Scientist: What surface does this nanobody cover on its target, a peptidoglycan binding-like domain-containing protein? Here are the sequences, each numbered sequentially from its first residue rather than by an antibody scheme.

Target: MDIQEDTLAPIVIDLGTARKGQLDESWLRMFGGWIKILLKSMFGDVDIPVKVRGTPSEIRSFAGALNGEKNYMQALQQYGLNDKKTYANKYTLNKSIEKFEKTTGLKWPFK

Starting binder: DVQLQASGGGSVQAGGSLRLSCVASQNISRFFNVGWYRQVPGSQRERVALITIQKIKYAGSVEGRFTISRDNAKNSIYLQMNNLKPEDSAVYYCRAFSLGFYWGQGTQVTVSS

Predicted structure:
Amino acid sequence: MDIQEDTLAPIVIDLGTARKGQLDESWLRMFGGWIKILLKSMFGDVDIPVKVRGTPSEIRSFAGALNGEKNYMQALQQYGLNDKKTYANKYTLNKSIEKFEKTTGLKWPFK
Amino acid sequence: DVQLQASGGGSVQAGGSLRLSCVASQNISRFFNVGWYRQVPGSQRERVALITIQKIKYAGSVEGRFTISRDNAKNSIYLQMNNLKPEDSAVYYCRAFSLGFYWGQGTQVTVSS
Repeated sequence: MDIQEDTLAPIVIDLGTARKGQLDESWLRMFGGWIKILLKSMFGDVDIPVKVRGTPSEIRSFAGALNGEKNYMQALQQYGLNDKKTYANKYTLNKSIEKFEKTTGLKWPFK
Repeated sequence: DVQLQASGGGSVQAGGSLRLSCVASQNISRFFNVGWYRQVPGSQRERVALITIQKIKYAGSVEGRFTISRDNAKNSIYLQMNNLKPEDSAVYYCRAFSLGFYWGQGTQVTVSS
């Protein structure tokens, strides 16, 4: 049974993991879980502190991908699947994901 | 880089009202969610109200009495607190969420019976 103290610590997401030669399949699975937590946090379903580390360009590209997810989910909710605004937000999300993957060497878990 | 300034606390008798304000240094539409939390000494901060990407959420103890709102033109988040009770006494904090949590300074609310 784990010690209670760790339940209060922030999740730390190191966007430089590939650059540092530390990327593996286990890390990528954890990353996918961390992204799920961030998306749930946008809805207020969890309230877990998160800290993101990386170069400024890594952090900006990560913020771009997350903002793309937010905008796409909002467009789906407001306009539905068959709407020009939803298509535009999906396209922008995909471009933001491409930039994130090129910048960090990481793989985005929701494509 | 994000600064939040909370204000509007004070002392009020039970049954009274207060309106808290929080002014952000950046456009509040950038955040994934914004909200109000409160803390009594010796306890953890608890969520009071949150504007999420989908809907507004309230703590059960304040639902029907408190209203969170925002004004994008003024970069401001508000908490209208009606029918205040002594158990609402706490330090109130605004918070914004993006890649991390950004907290305002606390503003004290004291409700006397």

Colleague: It covers a largely hydrophobic helical patch, including the target's M42, F43, F62 and L66, and a neighboring loop carrying acidic D47. All three binding loops, CDR1 to CDR3, take part, while the binder's framework residues Y37 and R47 meet that aspartate. The complexes are computer models, so structures and outcomes alike are predicted, not measured.

Scientist: In the first trial, where does F101→L in CDR3 stand relative to the starting design?

Colleague: Behind it in predicted binding. The phenylalanine lies against the target's D47, I48 and P49, while leucine reaches only P49. The binder's R47 also loses its salt bridge to target D47 and its packing on G44. A broad ring seems to cover this loop better, so the starting design remains the current lead.

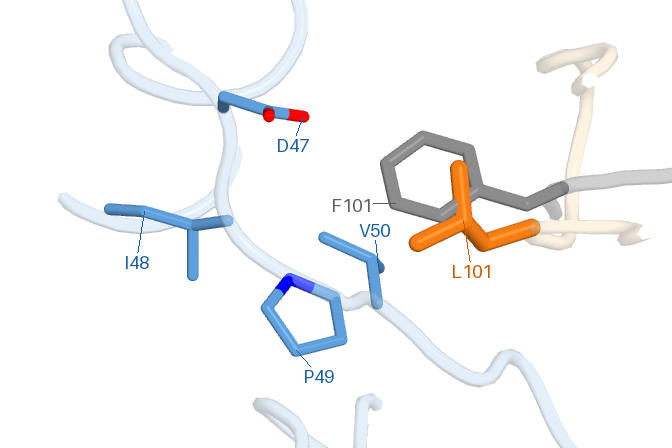
F101→L beside target D47, I48 and P49, with the old side chain gray, the new one orange and target residues blue. These views use one predicted model apiece and draw its polar contacts as dashes; the text follows the consensus of the predictions, so the two can differ.

Scientist: What are F97→W and L99→F, together in CDR3, likely to do to binding?

Colleague: Likely diminish it greatly. F97 normally rests on the target's L38, S41 and M42, and L99 on F62 and A63. With both enlarged, the model finds no dependable way to seat the binder. Crowding against the helices is plausible, but neither substitution can be blamed individually.

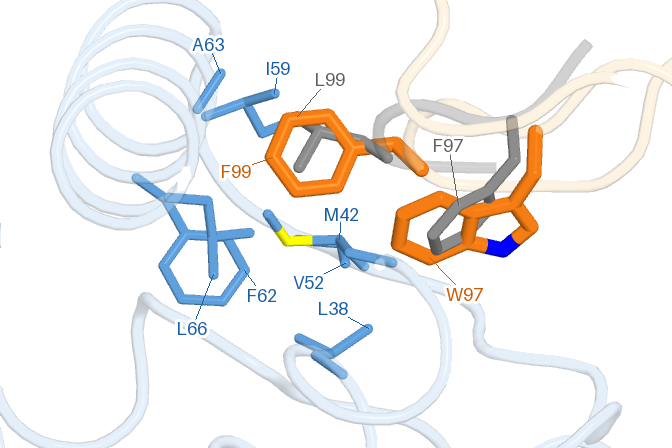
F97→W and L99→F with target L38, M42, F62 and A63.

Scientist: Tell me plainly whether N33→L in CDR1, with I53→V in CDR2, helps or harms.

Colleague: It harms predicted binding badly. N33 hydrogen-bonds to the backbone of target S41, which leucine's nonpolar side chain cannot do; it only grazes that stretch. Valine keeps most of isoleucine's contacts, including those with target M42, F43 and K70, but stops packing on Q74. The binder's R47 loses its salt bridge too. The missing hydrogen bond is a suspect, though this trial doesn't isolate it.

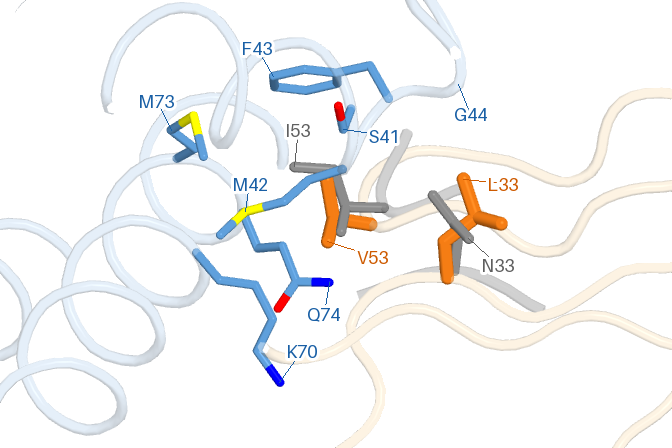
N33→L and I53→V with target S41, M42, F43, K70 and Q74.

Scientist: What does F32→L in CDR1 do to affinity?

Colleague: It reduces it, according to the prediction. Phenylalanine spans the target's M42, L66, N67 and K70, whereas leucine keeps only M42 and K70. The binder's I53 picks up target M73, but R47 again loses its salt bridge and its packing on G44. Leucine is probably too small to bridge these helical residues.

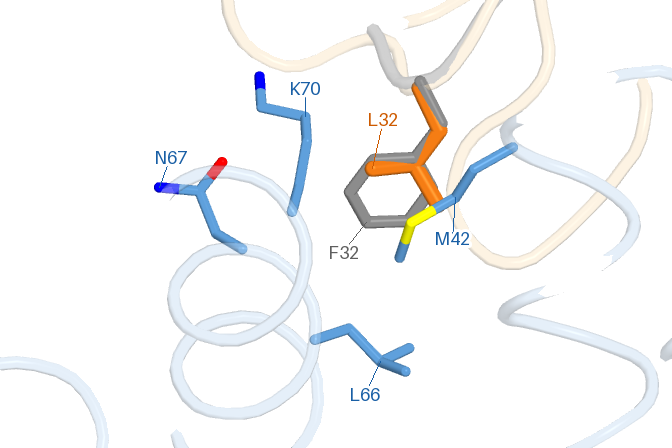
F32→L with target M42, L66, N67 and K70.

Scientist: Tighter or looser binding after L50→F in CDR2?

Colleague: Predicted to be much looser. The binder's L50 only brushes target G44, yet phenylalanine leaves no credible bound arrangement. The contacts don't explain so large a loss; perhaps there is no room for a ring.

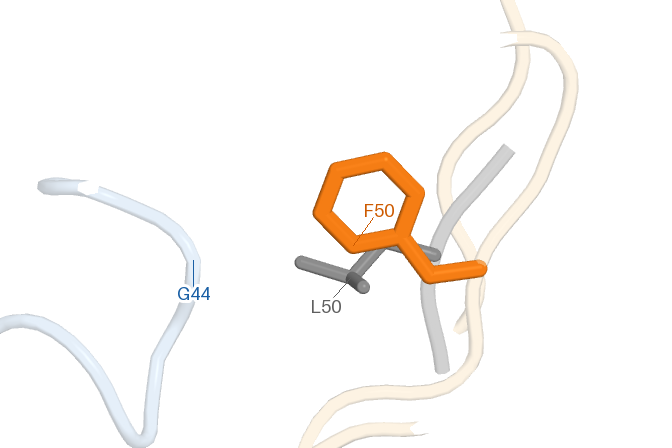
L50→F near target G44.

Scientist: Would N33→D, together with K57→T in CDR2, make the binder better?

Colleague: Probably not; it looks far worse, and the model cannot place it reliably. Aspartate lacks the amide donor that N33 can offer the backbone of target S41. Threonine removes the lysine that hydrogen-bonds to the target's F43 backbone and pairs with D45. Both shift the charge negative near an acidic loop, which may contribute.

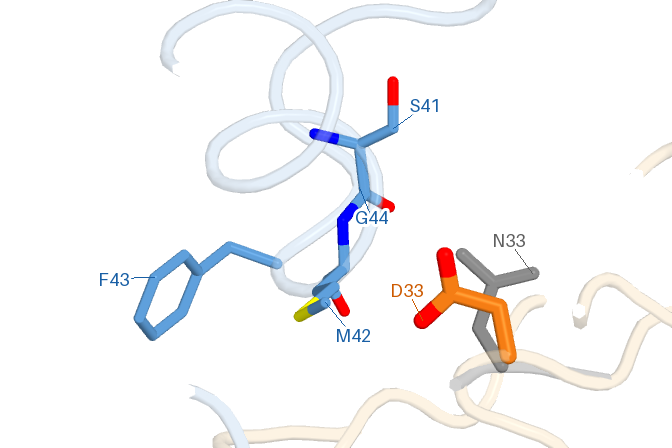
N33→D, laid onto the earlier design's pose, with target S41, M42, F43 and G44.

Scientist: Where does T52→K in CDR2 stand against the current lead?

Colleague: Far behind in the predictions. The binder's compact threonine sits against target F43, and with lysine no convincing complex emerges. Acidic residues lie nearby, but a long, charged side chain probably fits poorly against that aromatic ring.

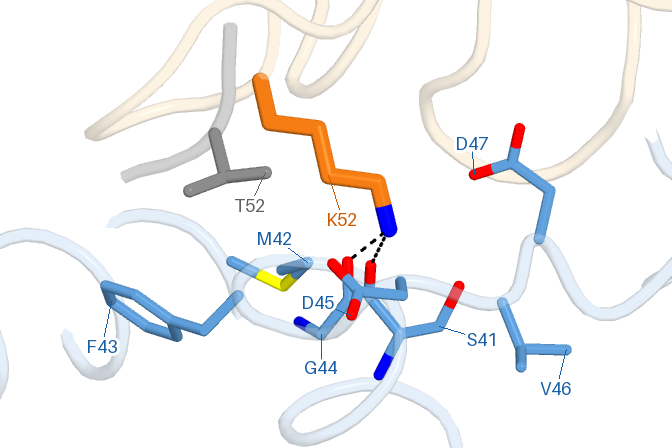
T52→K beside the target stretch from S41 to D47.

Scientist: What's G100→E in CDR3 likely to do to binding?

Colleague: Likely enhance it. Glycine hardly reaches target V50, whereas glutamate packs against target K51 and hydrogen-bonds to the backbone of target V52. That extends the interface onto a strand, apparently outweighing the binder's I53 losing its packing on Q74. The lysine's positive charge may suit glutamate too, although no salt bridge appears. This becomes the current lead.

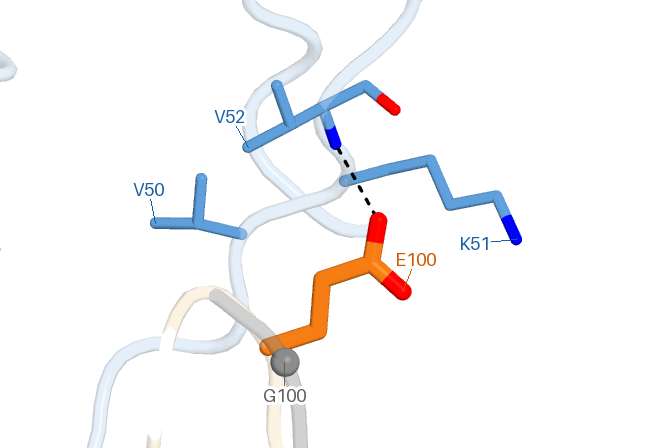
G100→E with target V50, K51 and V52.

Scientist: Does I53→V help or harm when added by itself?

Colleague: Neither, really, in the prediction. Valine still packs on the target's M42, F43 and K70, and its backbone still bonds to Q74. A backbone hydrogen bond with M42 goes, while the binder's Q54 gains a hydrogen bond to target Q77. That tolerance points toward N33→L as the trouble in the earlier pair, though the background differs. The current lead keeps isoleucine.

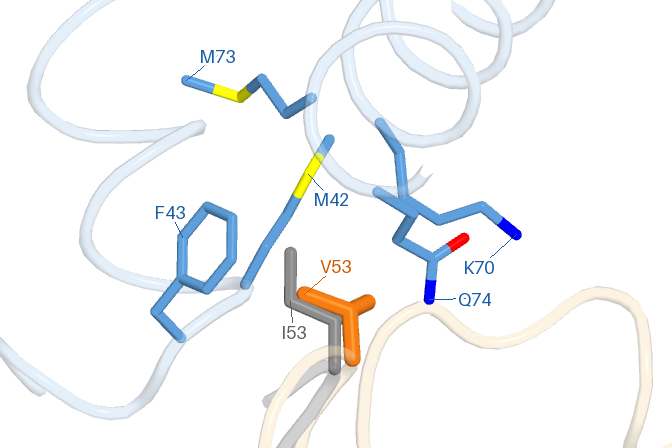
I53→V with target M42, F43, K70 and Q74.

Scientist: What does F97→Y do to affinity? It adds just a hydroxyl.

Colleague: It sharply reduces predicted affinity. Tyrosine hydrogen-bonds to the backbone of target I48 and still touches S41, but gives up phenylalanine's packing on L38 and M42. Contacts shift elsewhere too: the binder's L99 gains target L38, for instance, while F32 loses K70 and Y37 stops packing on D47. Satisfying the hydroxyl may pull the ring out of its hydrophobic seat.

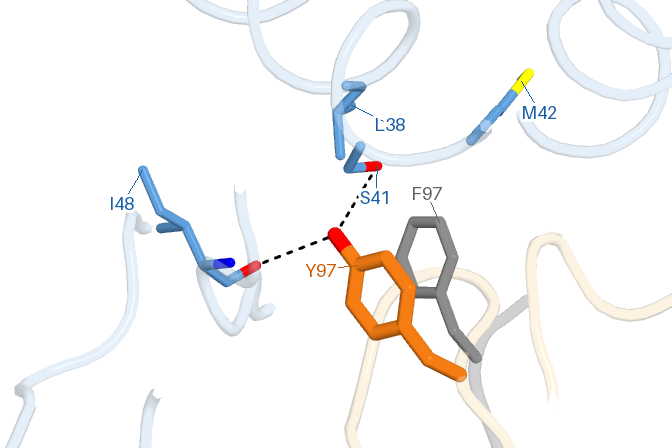
F97→Y with target L38, S41, M42 and I48.

Scientist: Tighter or looser with F32→L and E100→D together?

Colleague: Much looser, the model predicts, with no trustworthy placement. Leucine has already fallen short of phenylalanine's reach across target L66 and N67. Aspartate keeps glutamate's charge but is a carbon shorter, so it may miss the backbone of target V52. Its own share of the loss is unknown.

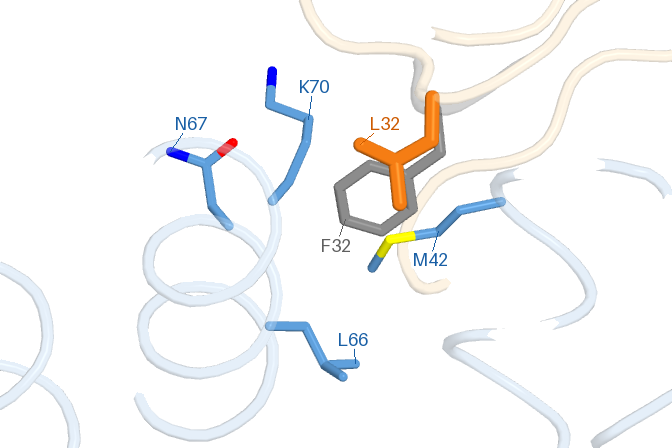
F32→L, laid onto the earlier design's pose, with target M42, L66, N67 and K70.

Scientist: Would F32→V with F101→H make the binder better?

Colleague: Probably not; it looks much worse, and no clear binding mode survives. Valine offers little to cover the target's M42 and L66, and histidine brings a smaller, more polar ring to I48 and P49. Thinning the hydrophobic contact at both sites may be too much.

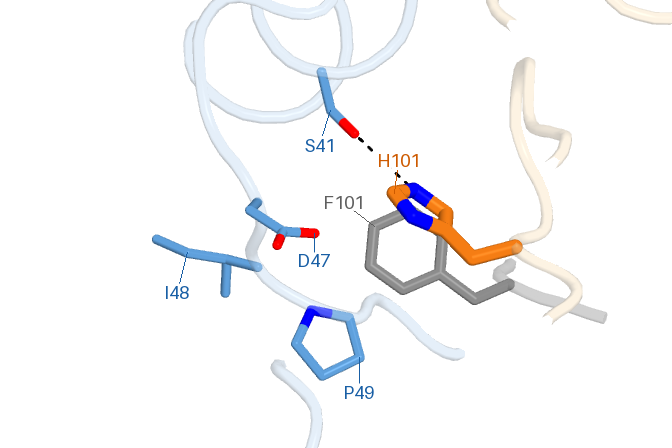
F101→H with target S41, D47, I48 and P49.

Scientist: How does N33→A with L99→M compare with the current lead?

Colleague: It is predicted to fall far behind, without a reliable bound structure. Alanine has no side-chain group to hydrogen-bond with target S41. Methionine stays hydrophobic but replaces the branched shape that rests on target F62 and A63 with a more flexible chain. Either could matter.

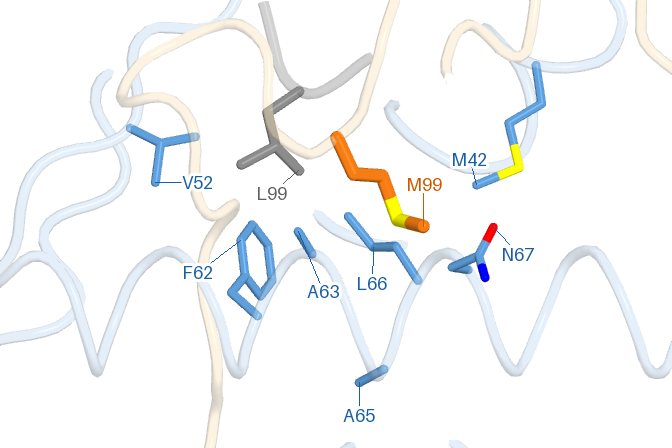
L99→M, laid onto the earlier design's pose, with target M42, F62, A63 and L66.

Scientist: What are K57→I in CDR2 and S98→Y in CDR3 likely to do?

Colleague: Likely enhance binding. Isoleucine gives up lysine's salt bridge to target D45 and its hydrogen bond to the F43 backbone, only skimming F43 and G44. Serine had no lasting target contact, and tyrosine just grazes A63. The binder's Q54 gains a hydrogen bond to target Q77, but these contacts don't really explain the improvement. Both substitutions join the current lead, with no way to divide the credit.

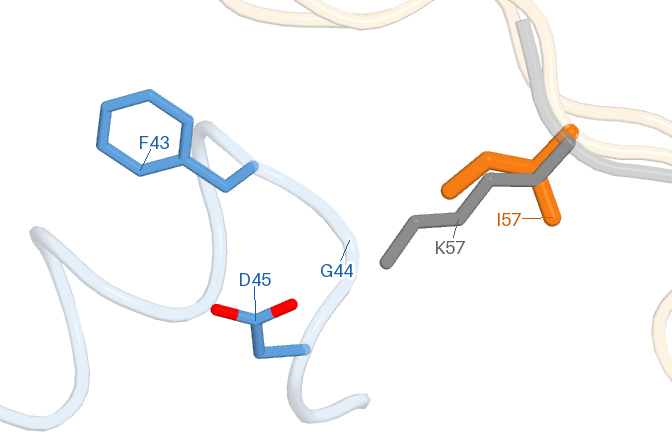
K57→I with target F43, G44 and D45.

Scientist: Tell me whether F32→M helps or harms.

Colleague: It harms, by the model's estimate. Methionine keeps the target's M42, L66 and K70 but loses N67. As with leucine, being hydrophobic seems insufficient without the breadth of a ring.

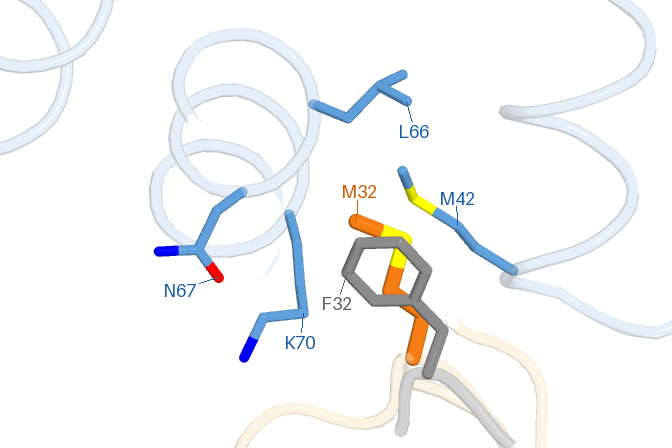
F32→M with target M42, L66, N67 and K70.

Scientist: What do N33→R and T52→V together do to affinity?

Colleague: They reduce expected affinity severely, leaving the binder's position uncertain. Arginine can donate hydrogen bonds, but is much longer than the asparagine that meets the backbone of target S41. Valine resembles the threonine against target F43, with a methyl replacing its hydroxyl. Crowding by arginine is a reasonable guess, though valine isn't cleared.

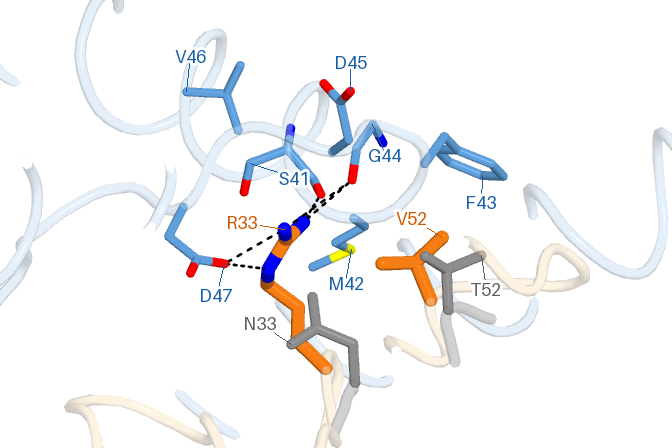
N33→R and T52→V beside the target stretch from S41 to D47.

Scientist: Tighter or looser after F32→W?

Colleague: Tighter, in the prediction. Tryptophan keeps the packing on target M42, L66 and N67, lets go of K70, and adds a hydrogen bond to N67. The binder's Y98 now bonds to N67 as well. A broad ring carrying its own donor seems to suit this partly greasy, partly polar spot, which also fits the losses with leucine and methionine. This becomes the current lead.

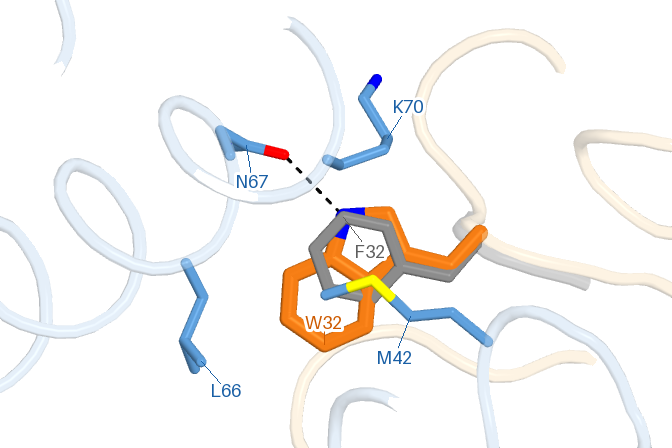
F32→W with target M42, L66, N67 and K70.

Scientist: Would Y98→S with L99→I make the binder better?

Colleague: Probably not; it looks far worse. Returning to serine removes tyrosine's hydrogen bond to target N67 and the packing it now makes on A63. Isoleucine retains leucine's present contacts with target V52, F62 and A63, and adds L66. Elsewhere, the binder's N33 loses a bond to the target's M42 backbone, and R47 loses its salt bridge. Losing tyrosine is the more obvious explanation, but the altered branching at 99 could also shift the loop. Neither substitution is kept.

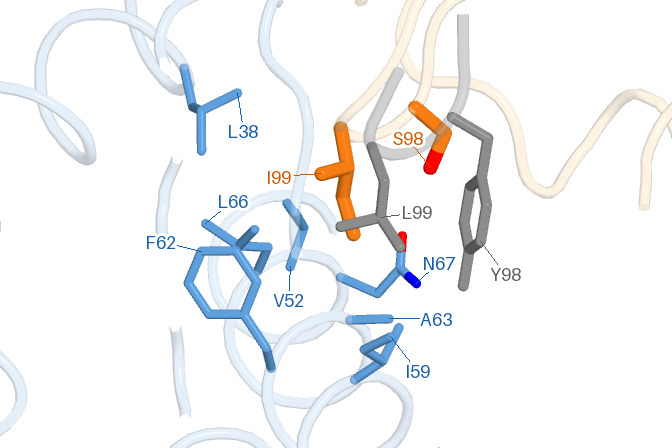
Y98→S and L99→I with target V52, F62, A63, L66 and N67.

Scientist: Which design comes out best overall?

Colleague: The one carrying F32→W, K57→I, S98→Y and G100→E. It is predicted to bind far better than the starting design, and its interface is modelled with confidence.

Final binder: DVQLQASGGGSVQAGGSLRLSCVASQNISRFWNVGWYRQVPGSQRERVALITIQKIIYAGSVEGRFTISRDNAKNSIYLQMNNLKPEDSAVYYCRAFYLEFYWGQGTQVTVSS

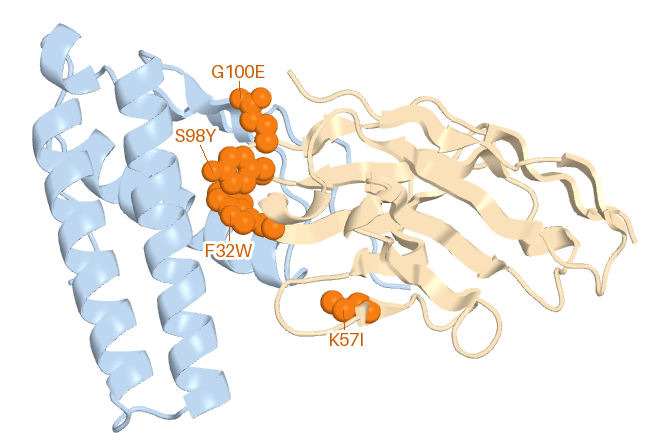
The whole final complex, with the target pale blue, the binder pale orange and side chains that differ from the start as orange spheres.

Scientist: So what does this target want from a binder?

Colleague: The predictions favor aromatic cover with well-placed polar contacts. On the binder, that means tryptophan at 32 against target M42, L66 and N67, phenylalanine at 97 on L38 and M42, and phenylalanine at 101 along the loop from D47 to P49. Glutamate at 100 reaches the target's strand. Tyrosine at 98 and leucine at 99 look worth keeping against the helix, as does asparagine at 33 against the target's backbone, though these are only ever changed in pairs.

The best design also keeps the binder's Y37, R47 and R95 around target D47, and T52, I53 and Q54 around target F43. Position 53 tolerates valine, and the salt bridge from 57 appears dispensable, at least alongside Y98.

The predictions argue against smaller, nonaromatic side chains at 32 or 101, a hydroxyl on the ring at 97, phenylalanine at 50 and lysine at 52. A new hydrogen bond seems to pay when the main hydrophobic packing survives, as with W32, and not when it displaces that packing, as with Y97.